Designing a minibinder for a Chloroflexota helix-turn-helix regulator

How can a small protein cover hydrophobic side chains while accommodating the charged ones beside them? That is the problem at this site on a helix-turn-helix transcriptional regulator from a Chloroflexota bacterium, where leucine, isoleucine and valine lie among arginine, lysine and glutamate.

Target sequence: METQALVLERKIIGVLIRAARESAHRTEKQVAQRLGVSPARLRQYEMGTRDISLPELEILALSLRRPLSFFLSGDSTIVEETPAPPSAEEIRVRRAMIAAKLKQARLAAGKTKEQAAQAVGRTVAMFGRYERGLTDIPVTDLERLAEFLRVNLNYFVQESAARRKGLDLSDLEGWAKLPPDIRAFILDPVSLPYLRMALKFRDLPAAKLKELGEILLVVR

Starting binder, with 63 residues and two helices: NEKSLREMIDISADLLEQAIELKKKSKDPGEIRMAARQITRLINLLIELIFMYEEAVERRKRQ

The predicted pose of the binder on its target:
């Protein structure tokens, strides 16, 4: 039986997909055509009533010009746009690579197929199909398998995206001028999400900051 | 459009509330870590949606 956490995760991925599509000014039909699914199936992905796979999310990220991290846990990395969407042959290769990486991670963790199947609530036969690349693996299953096998979900993500985003740290004068407590906050990895939020707020006009605050207060 | 953006803001805010409640009530460290990650994702999404909504409102007022 699906947990409340699993349902929540699927719905969050769904609204992220819808937001990316709307921001790209694309219709459900246009995006569904790129995925090779019906518009009804895309709507199910967006509503969180059907699981989407990692290769499908990779297609969405490329097609909608979003970093894949937008759809996965955390938005900690900015990825440059990639040139062309993958072909059907590239998708099949990608699925096979994910399957092989899953098997490698399971063997490296010393886990049996039975233990991995149980961790995601699947039969051993179905998990065997995952490792042979015979079926699509729901991204939520991959997230649970990653946690179970103690690997980062990025282990399964395609590495072909060249990260040429260099950090220019030549401005050490600016660093030295920061108060020591601010420097300590910046160096703490737990602070990164707050730093990203602060950067977004820095650029907002005061009226928009007030509106954001009002929306967040309604949520609580 | 403005209507669709407002819908996504409302949906995201509801999901954010659910993620906060899950983090508060859960006794499973894995679930707590997952919920914390979802809270961060939803806040980032809400910020983006609010920017898009305000831009759409401003565009309509100029027309």
């Amino acid at each position: 039986m699906e947990t409340q956490a699993l349902v929540l995760e699927r719905k969050i991925i769904g609204v992220l997909i819808r937001a990316a599509r709307e921001s790209a000014h694309r219709t459900e039909k246009q995006v569904a055509q790129r995925l090779g699914v019906s518009p009804a199936r895309l709507r199910q992905y967006e509503m969180g009533t059907r699981d989407i796979s990692l290769p499908e999310l990779e297609i969405l990220a490329l097609s909608l010009r979003r970093p894949l991290s937008f759809f996965l846990s955390g938005d900690s990395t900015i990825v440059e746009e990639t040139p062309a969407p993958p072909s059907a042959e590239e998708i099949r290769v990608r699925r096979a690579m994910i399957a092989a990486k899953l098997k490698q991670a399971r063997l490296a963790a010393g886990k049996t197929k039975e233990q991995a199947a149980q961790a995601v609530g699947r039969t051993v036969a179905m998990f065997g199909r995952y490792e042979r690349g015979l079926t699509d693996i729901p991204v939520t299953d991959l997230e649970r398998l990653a946690e179970f096998l103690r690997v980062n979900l990025n282990y399964f993500v395609q590495e072909s995206a060249a990260r040429r985003k260099g950090l220019d740290l030549s401005d050490l004068e600016g660093w030295a001028k920061l108060p020591p407590d601010i420097r300590a906050f910046i160096l703490d990895p737990v602070s990164l999400p707050y730093l990203r939020m602060a950067l977004k707020f820095r650029d907002l006009p005061a009226a928009k900051l007030k509106e954001l605050g009002e929306i967040l207060l309604v949520v609580r | 459009n403005e209507k669709s953006l407002r819908e996504m803001i409302d949906i995201s805010a509801d999901l954010l509330e659910q993620a906060i409640e899950l983090k508060k009530k859960s006794k499973d460290p894995g679930e707590i870590r997952m919920a914390a990650r979802q809270i961060t994702r939803l806040i980032n999404l809400l910020i983006e949606l609010i920017f898009m909504y305000e831009e759409a409102v401003e565009r309509r007022k100029r027309q």

Every structure and change in binding described here is a computational prediction, not an observation. Each trial edits the template, meaning the best binder so far.

1. Problem: What does Phe51Ile do in the second helix? Solution: The prediction is essentially unchanged, and the template stays. Phe51 rests against target Leu204, whereas isoleucine finds no lasting partner, suggesting that this aromatic contact contributes little.

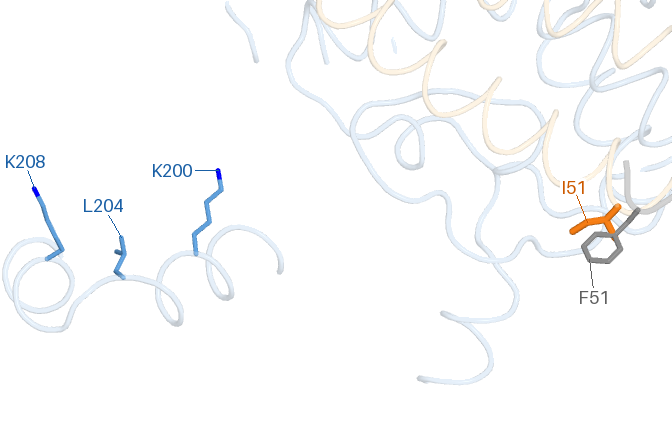
Phe51Ile, with the old side chain in gray, the new one in orange, and target Lys200, Leu204 and Lys208 in blue. Each close-up shows one of several predicted models, with close polar atoms joined by dashes; the text counts only contacts that most of the models share.

2. Problem: How does Ala19Asn/Leu42Trp, one edit in each helix, fare? Solution: It gives a large predicted loss and is dropped. Asn19 meets target Leu8, which alanine only grazes, and Trp42 adds target Lys11 to leucine's contact with target Ile12. But the binder shifts, its Ile11 losing target Val15 and its Leu15 losing target Leu8 and Ile12. The added bulk may pry this hydrophobic patch apart.

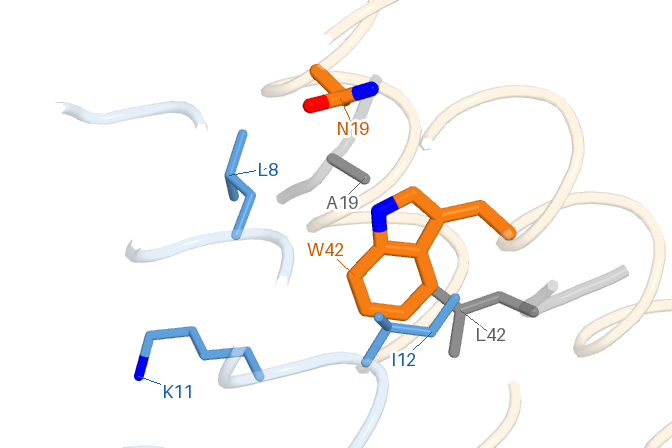
Ala19Asn/Leu42Trp with target Leu8, Lys11 and Ile12.

3. Problem: What follows from shortening two side chains with Leu15Ala/Glu55Gly? Solution: The pair comes out far behind in the prediction and is discarded. Leu15 lies against target Leu8, Lys11 and Ile12, a patch alanine hardly reaches, and the binder moves. Position 55 has no stable contact either way, although glycine could loosen the helix.

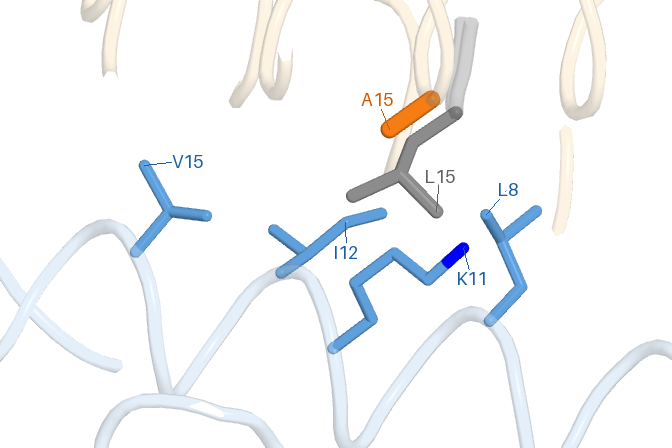
Leu15Ala with target Leu8, Lys11, Ile12 and Val15.

4. Problem: What about Leu22Trp, late in the first helix? Solution: It is computed to be favorable and enters the template. Leucine contacts target Ala5, while tryptophan spans target Ala5 and Glu9. Binder Glu31 and Met34 give up target Ala5 and Glu9, respectively, and engage target Arg144, Glu31 through a salt bridge. Binder Gln38 also gains target Glu9. The broader ring plausibly fills this edge better.

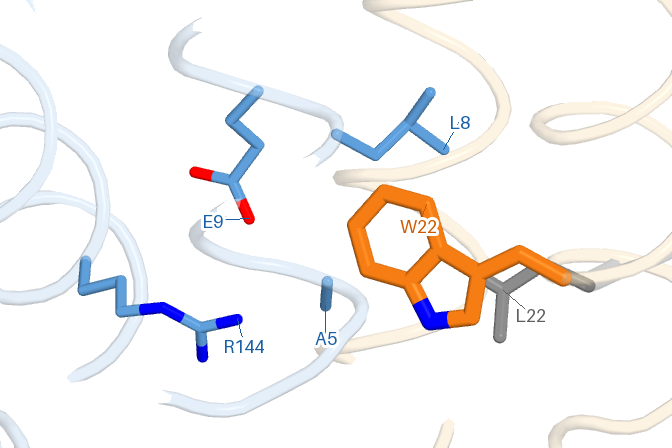
Leu22Trp with target Ala5, Leu8, Glu9 and Arg144.

5. Problem: What does Leu15Ala do alone? Solution: It is expected to reduce affinity greatly, so leucine stays. Contact with target Lys11 disappears, and target Leu8 and Ile12 are only brushed. A methyl group seems too short to cover this patch, which could also account for trial 3.

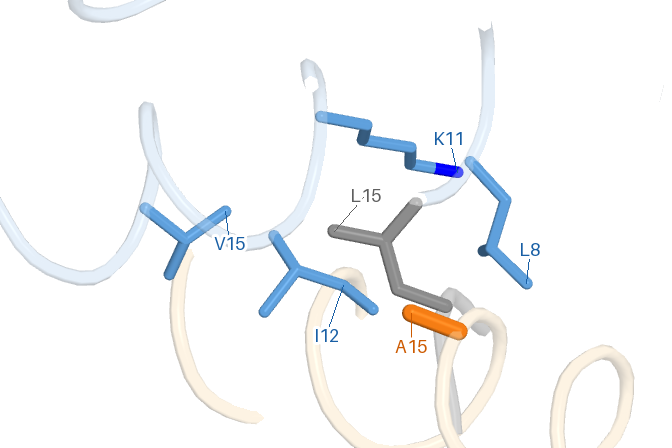
Leu15Ala beside target Leu8, Lys11, Ile12 and Val15.

6. Problem: How does the middle of the second helix respond to Leu42Glu? Solution: The edit is computed to be unfavorable and is left out. Both side chains contact target Ile12, so the likely cost is placing a charge against a hydrocarbon surface.

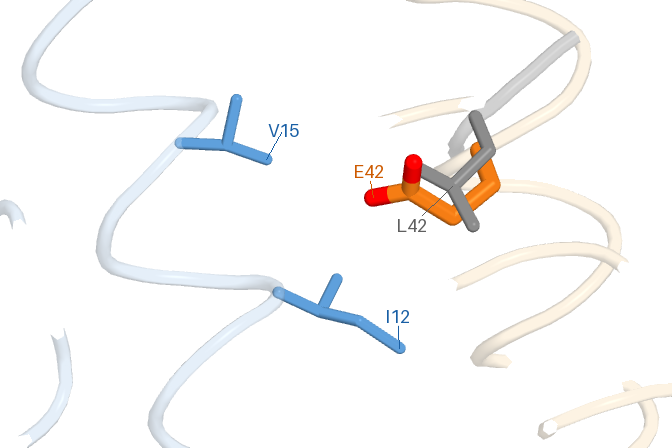
Leu42Glu with target Ile12 and Val15.

7. Problem: What comes of Leu45Pro/Met52Arg in the second helix? Solution: It brings a predicted gain, and both edits join the template. Leu45 contacts target Val15 and Leu16, whereas Pro45 meets target Leu16, Phe70 and Gly74. Position 52 stays against target Ser23. The binder resettles, its Glu48 gaining a hydrogen bond to target Ser76, while its Glu31 salt bridge and some packing disappear. Proline usually strains a helix but may permit a better fit here, though neither edit can be credited alone.

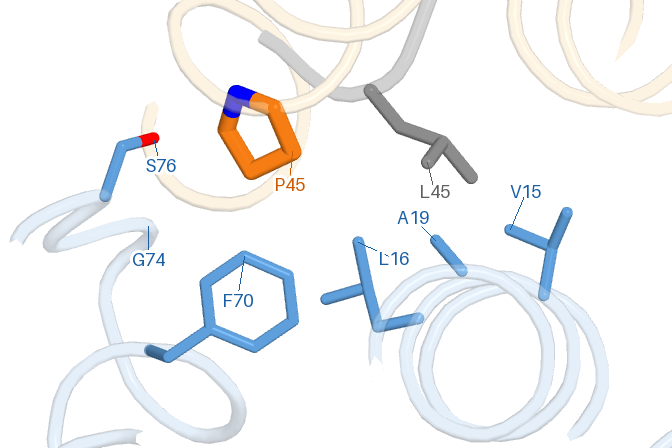
Leu45Pro with target Val15, Leu16, Phe70, Gly74 and Ser76.

8. Problem: What is the effect of Ala13Met in the first helix? Solution: It is computed to be roughly neutral and is not kept. Alanine has no steady partner in this template, and methionine only skims target Ile215, probably burying too little surface to matter.

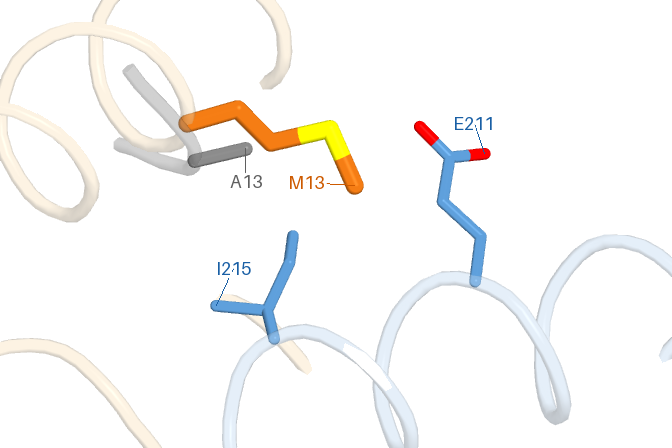
Ala13Met with target Glu211 and Ile215.

9. Problem: How does Met8Glu/Arg33Gln compare with the template? Solution: It comes out behind in the prediction and is set aside. Met8 nestles among target Val15, Arg18, Ala19 and Glu22. Glutamate retains only Arg18, forming a salt bridge, and sits near the like charge of target Glu22. In the shifted binder, Glu7 loses its own bridge to target Arg18 and Ile11 loses target Val15, while Gln33 cannot replace arginine's bridge to target Glu147. Either edit could be responsible.

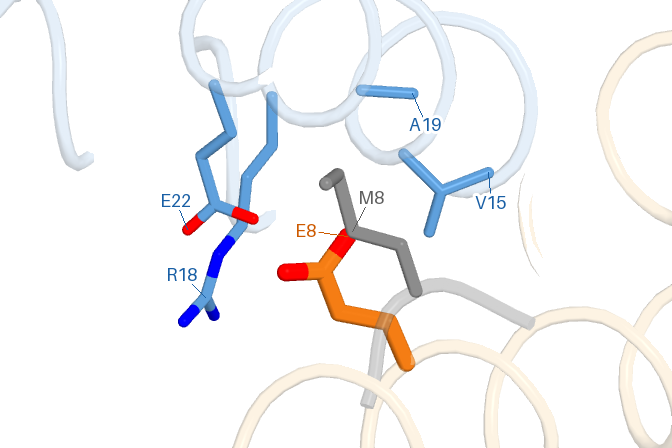
Met8Glu with target Val15, Arg18, Ala19 and Glu22.

10. Problem: What happens with Arg33His/Asn44Asp in the second helix? Solution: The result is a predicted loss, and the template stands. The binder shifts, and histidine merely grazes target Glu147, where arginine forms a salt bridge. Position 44 remains marginal near target Gly74 and Ser76. The missing bridge is a plausible cause, but the edits are not separated.

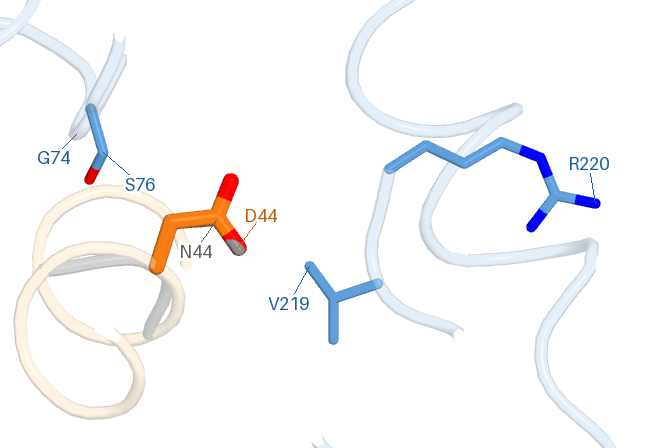
Asn44Asp, with the old binder laid onto the new pose, beside target Gly74, Ser76, Val219 and Arg220.

11. Problem: Where does Lys23Glu/Phe51Asn leave the design? Solution: It comes out ahead in the prediction and becomes the template. Position 51 exchanges packing against target Lys200 and Leu204 for a hydrogen bond to target Lys208. Glu23 lightly touches target Leu187, where lysine has no regular partner. A small amide may suit these lysine-rich surroundings, but the binder also moves, and the gain belongs to the pair.

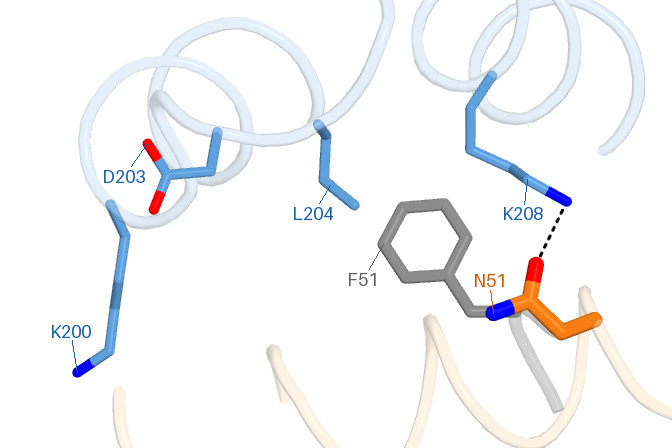
Phe51Asn with target Lys200, Asp203, Leu204 and Lys208.

12. Problem: What does Arg41Lys/Pro45Leu do to the second helix's binding? Solution: It is expected to reduce affinity and is not adopted. Arg41 hydrogen-bonds to the backbone of target Phe71 and Leu72. Lysine preserves the salt bridge to target Glu143 but only the Phe71 hydrogen bond. Leu45 trades target Phe70 and Gly74 for Val15, and binder Glu48 loses target Ser76. A poorer hold on this stretch of the target may explain the result.

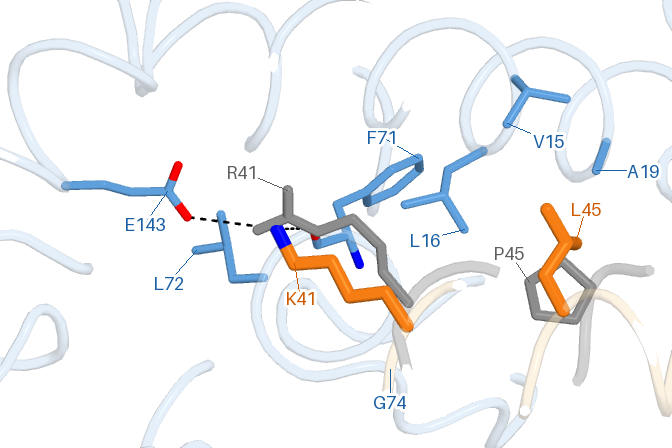
Arg41Lys/Pro45Leu with target Val15, Leu16, Phe71, Leu72, Gly74 and Glu143.

13. Problem: How does the first helix take Met8Phe? Solution: The edit is computed to be unfavorable, so methionine remains. The ring keeps target Val15, Arg18 and Ala19 but loses Glu22. Binder Ser4, Glu7 and Ile11 also lose their links to target Glu22, Arg18 and Val15, respectively. A rigid ring apparently disturbs neighbors that flexible methionine accommodates.

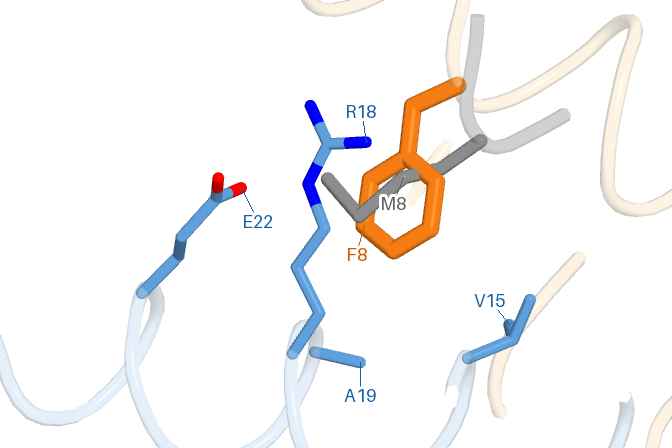
Met8Phe with target Val15, Arg18, Ala19 and Glu22.

14. Problem: What results from the adjacent edits Asp10Glu/Ile11Leu? Solution: The prediction is about level, and neither is kept. Position 10 gives up target Val219 for a faint touch on target Leu199, while position 11 holds target Val15 either way. Both edits conserve their chemistry, which may be why little changes.

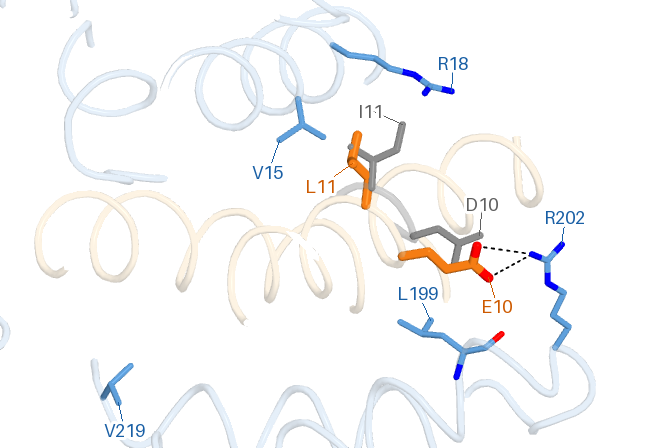
Asp10Glu/Ile11Leu with target Val15, Arg18, Leu199, Arg202 and Val219.

15. Problem: What about Leu15Phe in the first helix? Solution: Predicted affinity is much the same, and the template keeps leucine. Phenylalanine preserves the contacts with target Leu8, Lys11 and Ile12 and adds Val15. Once this patch is covered, extra size seems to offer little.

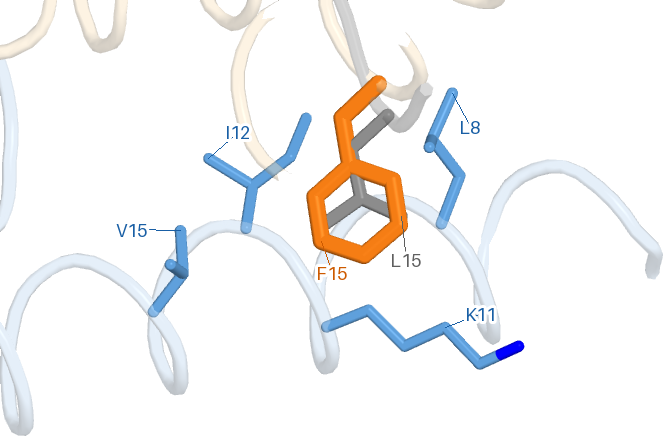
Leu15Phe with target Leu8, Lys11, Ile12 and Val15.

16. Problem: How does a branched side chain, Met8Ile, fare? Solution: It roughly ties in the prediction, leaving the template unchanged. Isoleucine keeps target Arg18, Ala19 and Glu22 but releases Val15, which binder Leu15 picks up. Binder Ser4 loses its hydrogen bond to target Arg18, while binder Asn1 and Leu5 gain target Glu22. These exchanges may cancel out.

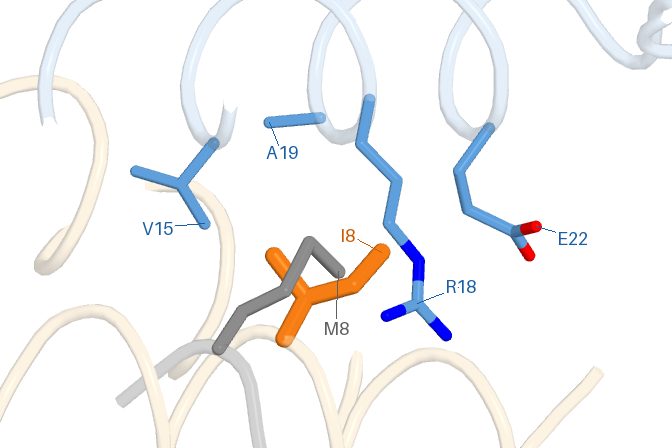
Met8Ile with target Val15, Arg18, Ala19 and Glu22.

The best design is the template from trial 11, carrying Leu22Trp/Lys23Glu/Leu45Pro/Phe51Asn/Met52Arg. It comes out far ahead of the start in the prediction, with a confidently modelled interface.

Final sequence: NEKSLREMIDISADLLEQAIEWEKKSKDPGEIRMAARQITRLINPLIELINRYEEAVERRKRQ

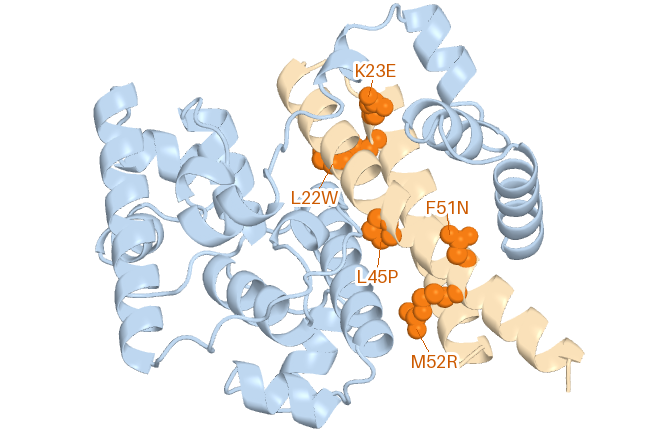
The whole final complex, with the target in pale blue, the binder in pale orange and the side chains that differ from the start as orange spheres.

What does this target want from a binder? On the first helix, the predictions favor leucine or phenylalanine at position 15 to cover target Leu8, Lys11 and Ile12, and tryptophan at 22 beside target Ala5. At position 8 they favor methionine or isoleucine, both of which leave binder Glu7 paired with target Arg18.

On the second helix, they favor leucine at 42 against target Ile12. Evidence from paired edits alone also points to Arg33 for target Glu147, Arg41 for the backbone of target Phe71 and Leu72, Pro45 together with Arg52, and Asn51, facing target Lys208, together with binder Glu23.

The predictions argue against alanine at 15, phenylalanine at 8 and glutamate at 42, and, less directly, against glutamate at 8 and added bulk at 19 and 42 together. A new contact is best judged alongside whatever it displaces.